Interviewer: What is the target, and where is its site?

Designer: It is an ORF6C domain-containing protein from an Anaerolineales bacterium, possibly just one domain. The site spans a helical face and the C-terminal tail. All structures and binding outcomes here are computed rather than measured.

Interviewer: The target sequence is: MDSIEQRLSPRESVTPDQASQISQAVKTVAIALGKQTQRSEFGAVYGELYRKFGITSYKLMPASRFKESMQFLTEWYRSLTGSDEIPF

The starting binder, a nanobody, is: QVQLQESGGGLVEAGGSLRLSCLGSGLFDTLYKTGWFRQAPGKEREFVASIYSVDDRTNYADSVKGRFTISRDNAKNTVYLQMSSLKPEDTAVYYCAGKRWGQPPVWGQGTQVTVSS

Co-folded model of the target and the binder:
Amino acid sequence: MDSIEQRLSPRESVTPDQASQISQAVKTVAIALGKQTQRSEFGAVYGELYRKFGITSYKLMPASRFKESMQFLTEWYRSLTGSDEIPF
Amino acid sequence: QVQLQESGGGLVEAGGSLRLSCLGSGLFDTLYKTGWFRQAPGKEREFVASIYSVDDRTNYADSVKGRFTISRDNAKNTVYLQMSSLKPEDTAVYYCAGKRWGQPPVWGQGTQVTVSS
């Protein structure tokens, strides 16, 4: 048997719940950035995420990189707000 | 769904120590922040401590700084609150909380801590 699936495990993308967390974090970052720039920044934040992770959709984020993606977005948010304060 | 369950509460003398545990199940790895709150009878729930899942950065209420330590064990999906130098005013129900982006916090059921003088 010489299929790619038998020699390489298929890359597993994030689950629907994980994808939802990525998109919600992106929206939160975009709103914070937009307050500083006075314009909509959703495309810019998605674009930077896609460039950093080499993906074309947040739903295609590799499951193995989910934690890294959340770290990236969380650190970005903290840099925009200047505090630890993400409302609990 | 994420579910949180606290344990480790009990009765302890002033000056003593307790360690609370918060065990997460389900989608625990989607929590970007977890923490502890407490509520004494007749009072509002108040913040105690929090920890970020990505870098373990911590925050504490002024009333517990130097006495309480929050920590996280990713392998066990567990967050801990080590309480030392306990005082009667630390008596409360302690709640574990977790935060996901774009959603209200998830709360545990609470564990009673009673500090006798």
């Amino acid at each position: 048997m010489d299929s790619i699936e038998q020699r390489l495990s298929p890359r597993e993308s994030v689950t629907p719940d994980q994808a939802s967390q990525i998109s919600q974090a992106v929206k939160t970052v975009a709103i914070a950035l937009g307050k500083q720039t006075q314009r909509s920044e959703f495309g810019a934040v998605y674009g930077e995420l896609y460039r950093k992770f080499g993906i074309t959709s947040y739903k295609l984020m590799p499951a193995s990189r989910f934690k890294e993606s959340m770290q990236f977005l969380t650190e970005w948010y903290r840099s925009l707000t200047g505090s630890d304060e993400i409302p609990f | 769904q994420v579910q949180l369950q606290e344990s480790g509460g009990g009765l302890v003398e002033a000056g003593g120590s307790l360690r609370l545990s918060c065990l997460g199940s389900g989608l625990f790895d989607t929590l970007y922040k977890t923490g502890w709150f407490r509520q004494a009878p007749g009072k509002e729930r108040e913040f105690v401590a929090s920890i970020y899942s990505v870098d373990d950065r911590t925050n504490y209420a002024d009333s517990v700084k130097g006495r309480f330590t929050i920590s996280r064990d990713n392998a066990k999906n567990t967050v801990y609150l080590q309480m030392s130098s306990l005082k009667p005013e630390d008596t409360a129900v302690y709640y574990c909380a977790g935060k996901r982006w774009g959603q209200p916090p998830v709360w545990g059921q609470g564990t009673q801590v009673t500090v006798s003088s």

Numbering is sequential along each chain. Binder Lys33, in CDR1, packs against target Phe88. True or false: lysine 33 to valine binds less tightly.

Designer: True, by prediction. No reliable pose emerges, perhaps because valine lacks lysine's reach and charge.

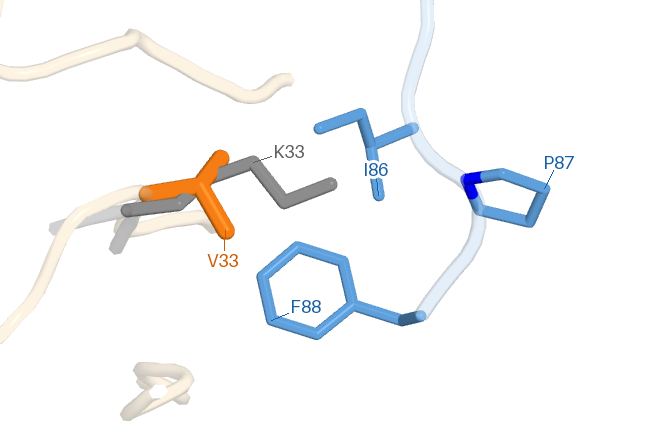
Lysine 33 (gray) to valine (orange), with target Ile86, Pro87 and Phe88 (blue). In every panel, a dashed line is a polar contact in that particular model; a bond that most other predictions lack is treated as absent in the text.

Interviewer: In CDR3, Trp101 touches target Gln24, Ala25, Thr28, Met70, Thr74 and Tyr77, and its backbone hydrogen-bonds to target Gln21. With tryptophan 101 to leucine, does binding suffer?

Designer: Yes, predicted binding falls and the pose becomes uncertain. Leucine probably underfills this space between helices.

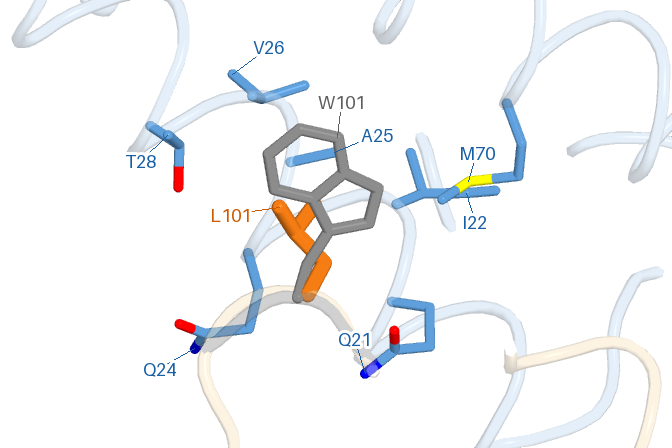
Tryptophan 101 to leucine, overlaid on the earlier pose, with target Gln21, Gln24, Ala25, Thr28 and Met70.

Interviewer: Binder Tyr32 has no steady contact, while Ala97 touches target Phe88. Would tyrosine 32 to aspartate plus alanine 97 to lysine loosen the grip?

Designer: Yes, the modelled grip loosens greatly, leaving no dependable pose. Aspartate might repel the acidic tail, or lysine might crowd target Phe88.

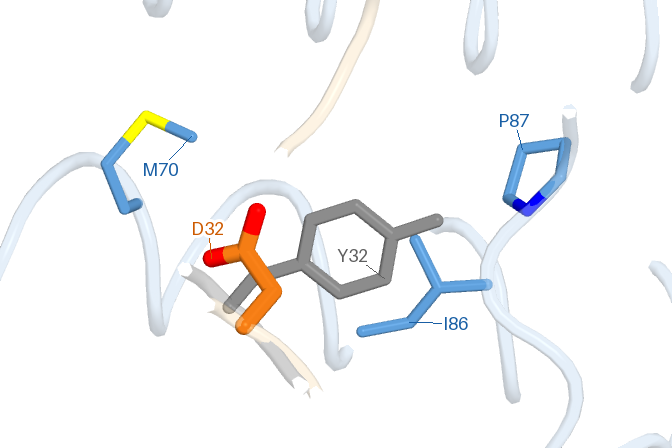
Tyrosine 32 to aspartate, with target Met70, Ile86 and Pro87.

Interviewer: Arg100, in CDR3, rests against target Gln21. True or false: arginine 100 to leucine boosts affinity.

Designer: False; predicted affinity stays about level. Leucine keeps that contact, suggesting the charge is dispensable.

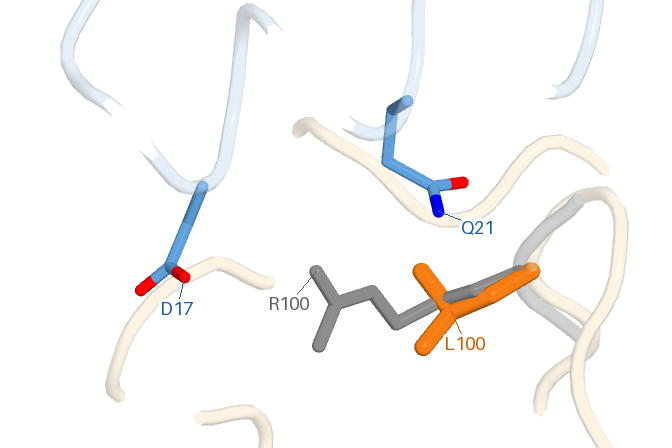
Arginine 100 to leucine, with target Asp17 and Gln21.

Interviewer: In CDR1, Thr30 contacts target Gln21 and Phe66, and Gly35 grazes target Phe88. Is threonine 30 to isoleucine plus glycine 35 to phenylalanine worthwhile?

Designer: Probably not; binding is predicted to fall, with no settled pose. The lost hydroxyl or the added bulk could be responsible.

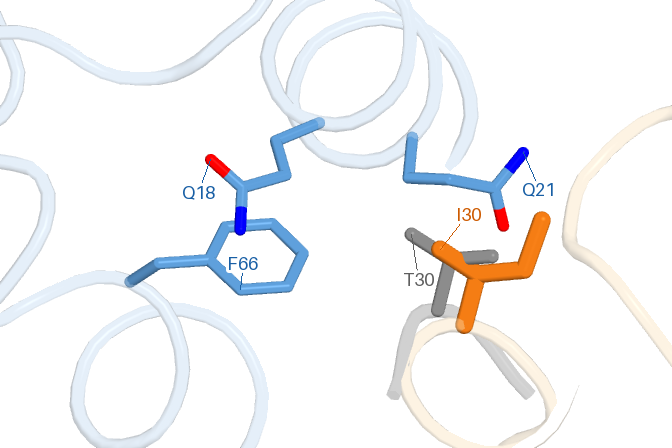
Threonine 30 to isoleucine, with target Gln18, Gln21 and Phe66.

Interviewer: Leu27, in CDR1, touches target Asp17. Can I order leucine 27 to valine without losing binding?

Designer: Yes, binding is expected to hold. The shorter valine still reaches that aspartate. Binder Thr30 picks up target Gln18, and binder Val54 target Met70, without evident benefit.

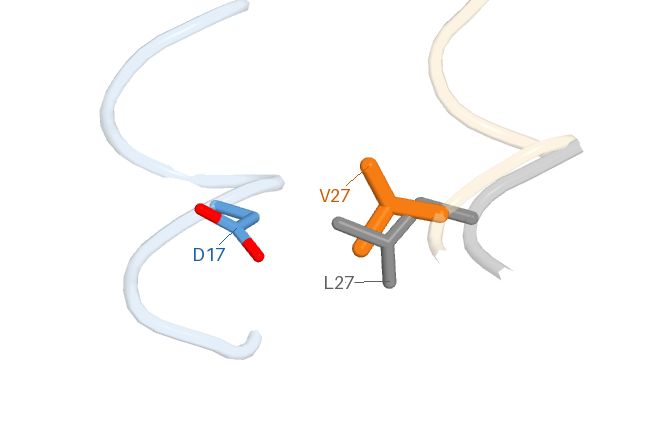
Leucine 27 to valine, with target Asp17.

Interviewer: Pro105, in CDR3, lies against target Phe88. True or false: proline 105 to phenylalanine binds less tightly.

Designer: True, in the prediction, and the binder cannot be placed reliably. The larger ring may crowd target Phe88, or the loop may need proline's rigidity.

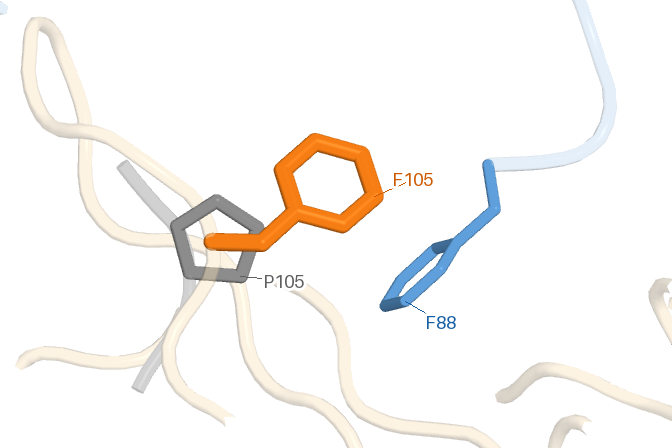
Proline 105 to phenylalanine, with target Phe88.

Interviewer: Ala97, in CDR3, also meets target Phe88. With alanine 97 to serine, does the design bind less well?

Designer: No, computed binding is about equal. Serine keeps the contact and seems small enough to fit.

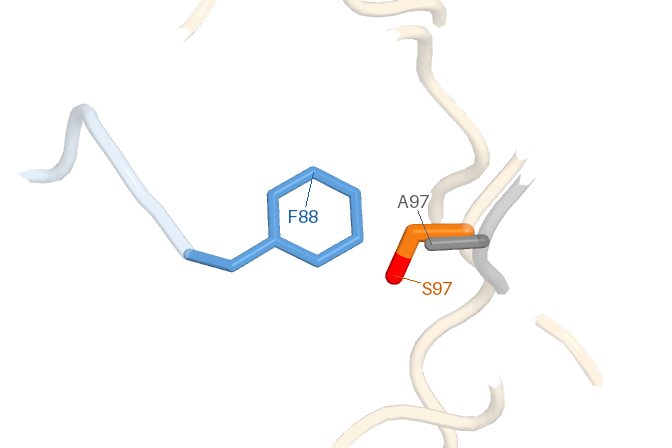
Alanine 97 to serine, with target Phe88.

Interviewer: Binder Thr30 touches target Gln21 and Phe66, while Val54, in CDR2, touches target Gln71 and Thr74. Would threonine 30 to proline plus valine 54 to phenylalanine lose grip?

Designer: Yes, the predicted loss is large, and no clear pose remains. Proline may distort CDR1, or phenylalanine may collide with the helix; their effects cannot be separated.

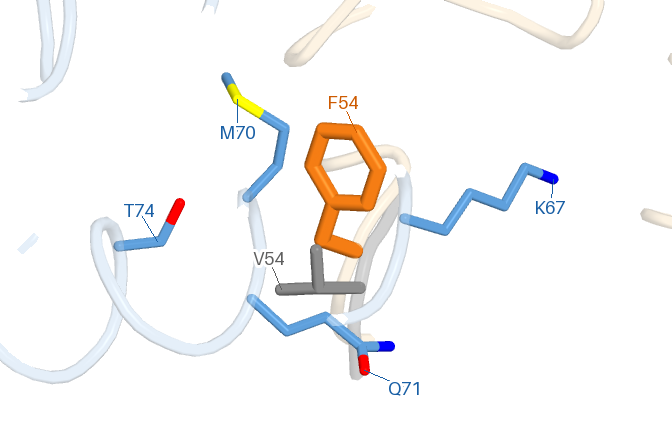
Valine 54 to phenylalanine, with target Lys67, Met70, Gln71 and Thr74.

Interviewer: Back to binder Ala97, against target Phe88. True or false: alanine 97 to isoleucine raises affinity.

Designer: False; modelled affinity stays about level, with that contact intact. Target Glu85 gains a salt bridge from binder Lys33 and a hydrogen bond from binder Tyr52, and binder Val54 reaches target Met70. Why these bring no gain is unclear. The starting sequence remains the best design so far.

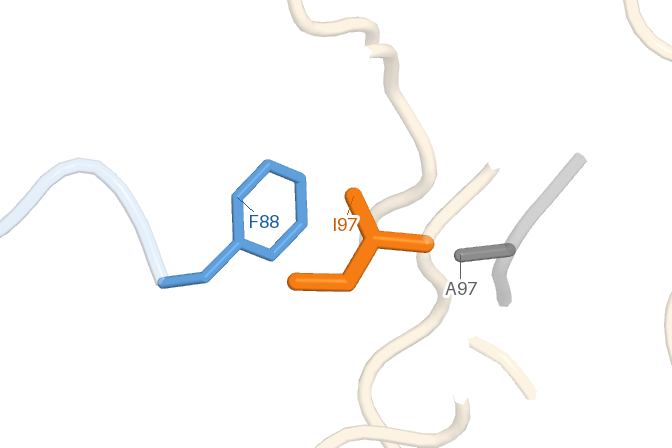
Alanine 97 to isoleucine, with target Phe88.

Interviewer: Ser50, in CDR2, only brushes target Phe88, which binder Ala97 contacts. Is serine 50 to glutamine plus alanine 97 to proline worth it?

Designer: Probably, yes; a gain is predicted, and both mutations carry forward. Binder Pro97 packs against target Phe88, glutamine skims target Glu85 and Phe88, and binder Lys33 forms a salt bridge with that glutamate. Proline might stiffen CDR3, but this pair alone cannot assign credit.

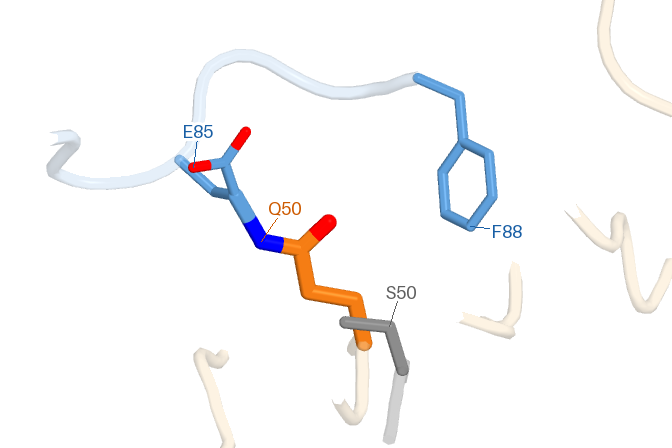
Serine 50 to glutamine, with target Glu85 and Phe88.

Interviewer: Binder Arg100 still touches target Gln21. Can I safely order arginine 100 to isoleucine?

Designer: No, predicted binding drops sharply, without a trustworthy pose. Leucine is tolerated in the starting design, so lost charge alone is a poor explanation. Isoleucine's branching near the backbone may strain the loop, especially with Pro97 now in it.

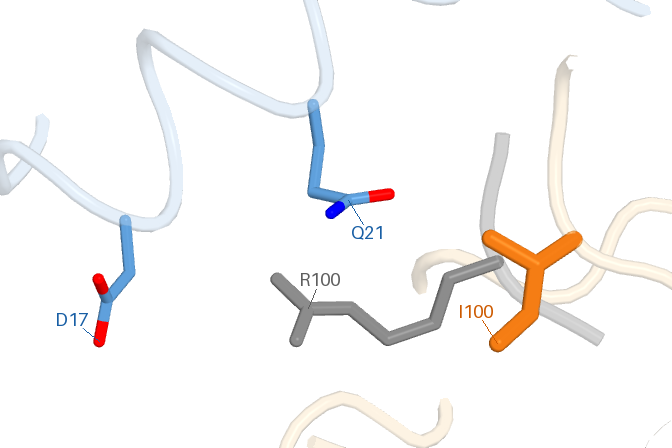
Arginine 100 to isoleucine, with target Asp17 and Gln21.

Interviewer: Binder Gln50 lightly contacts target Glu85 and Phe88. True or false: reverting glutamine 50 to serine binds less tightly than the best design so far.

Designer: False; predicted binding is roughly equal. Serine grazes target Phe88, binder Asp29 hydrogen-bonds to target Gln18, and binder Arg57 meets target Arg78. This points to binder Pro97 as the main source of the earlier gain. The best design so far keeps Gln50.

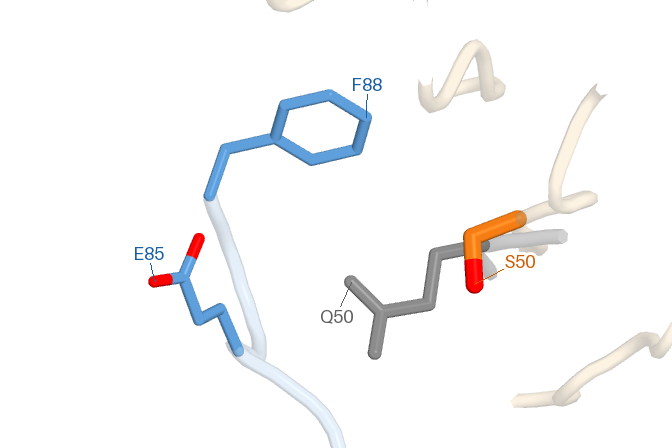
Glutamine 50 to serine, with target Glu85 and Phe88.

Interviewer: Binder Trp101 sits between the helices, hydrogen-bonded to target Gln21. With tryptophan 101 to phenylalanine, does the design bind less well?

Designer: Yes, computed binding weakens. Phenylalanine packs against the same residues, but the backbone hydrogen bond disappears. Tryptophan's larger ring probably fills the space and positions the loop better than phenylalanine or leucine.

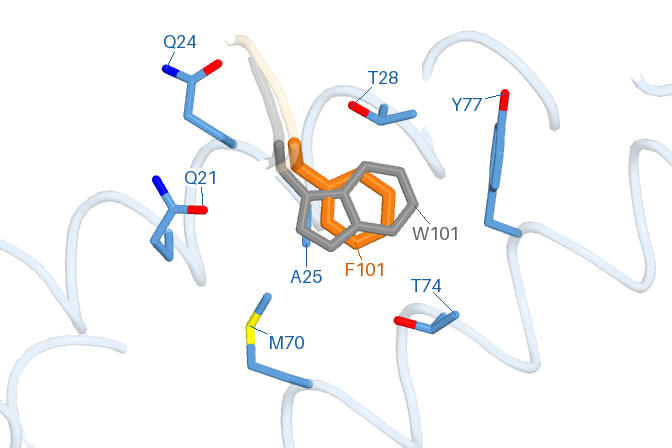
Tryptophan 101 to phenylalanine, with target Gln21, Gln24, Ala25, Thr28, Met70, Thr74 and Tyr77.

Interviewer: Tyr32, in CDR1, now just brushes target Thr74. Would tyrosine 32 to arginine loosen the grip?

Designer: No, the modelled grip tightens, and the mutation is kept. Arginine forms a salt bridge with target Glu85, so complementing the acidic tail likely helps. Binder Thr30 also gains target Asp17 and Gln18, and binder Gln50 hydrogen-bonds to target Asp84's backbone.

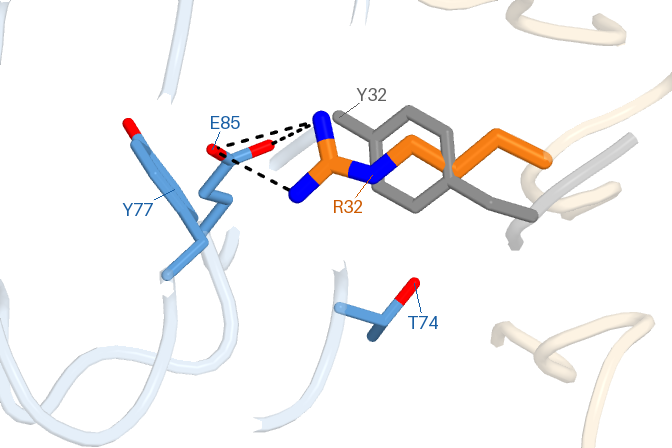
Tyrosine 32 to arginine, with target Thr74, Tyr77 and Glu85.

Interviewer: Tyr52, in CDR2, touches target Arg78 and hydrogen-bonds to target Asp84's backbone. True or false: tyrosine 52 to tryptophan boosts affinity.

Designer: True, predicted affinity rises, and tryptophan stays. It lies against target Thr74, Arg78 and Asp84. Its broader surface apparently outweighs losing the hydrogen bond, along with binder Thr30's contact with target Asp17 and binder Phe37's with target Pro87.

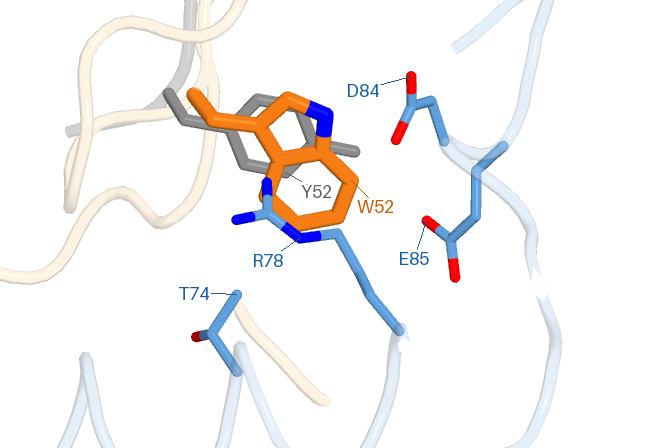
Tyrosine 52 to tryptophan, with target Thr74, Arg78, Asp84 and Glu85.

Interviewer: Binder Leu27 still rests on target Asp17. Is leucine 27 to lysine worthwhile?

Designer: Not for binding; little change is expected, so leucine stays. Lysine keeps the contact, and binder Arg100 gains a salt bridge with target Asp17. Competition from water may limit that bridge's value.

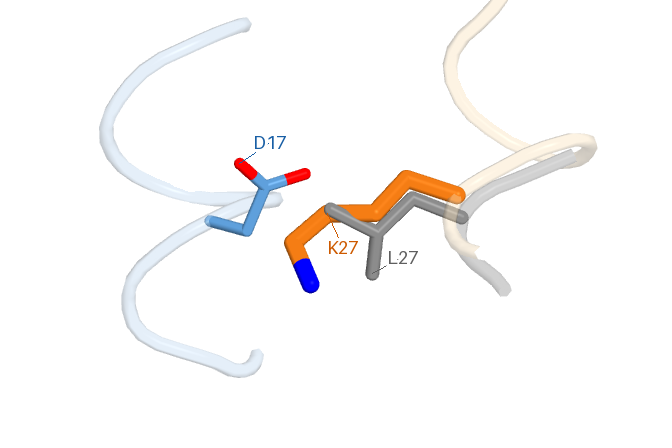
Leucine 27 to lysine, with target Asp17.

Interviewer: Which design is best overall?

Designer: The one combining tyrosine 32 to arginine, serine 50 to glutamine, tyrosine 52 to tryptophan and alanine 97 to proline. It is predicted to bind far better than the start, with a confidently modelled interface.

Its sequence is: QVQLQESGGGLVEAGGSLRLSCLGSGLFDTLRKTGWFRQAPGKEREFVAQIWSVDDRTNYADSVKGRFTISRDNAKNTVYLQMSSLKPEDTAVYYCPGKRWGQPPVWGQGTQVTVSS

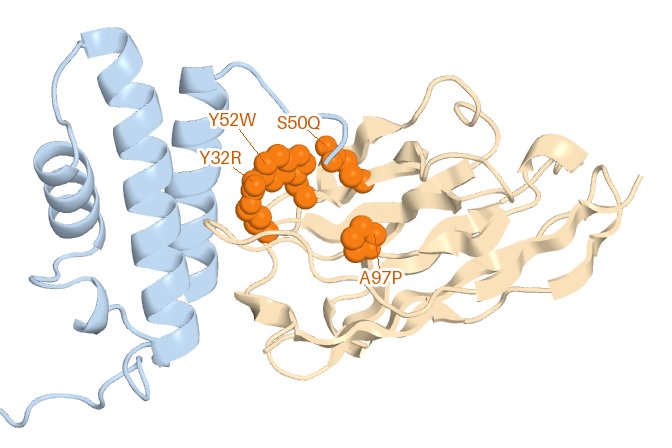
The final complex, with the target pale blue, the binder pale orange and the changed side chains as orange spheres.

Interviewer: What does this target want from a binder?

Designer: The predictions favor tryptophans at binder position 101, between the helices, and position 52, against target Thr74, Arg78 and Asp84. They favor positive side chains at binder positions 32 and 33, facing target Glu85, and a snug enclosure for target Phe88 built from binder Lys33, Phe37, Pro97, Lys99 and Pro105. Binder positions 27 and 50 look more tolerant.

In the binder, they disfavor shrinking Trp101 or placing valine at 33, isoleucine at 100 or phenylalanine at 105. The paired mutations that lose predicted binding also merit caution, though none is implicated on its own.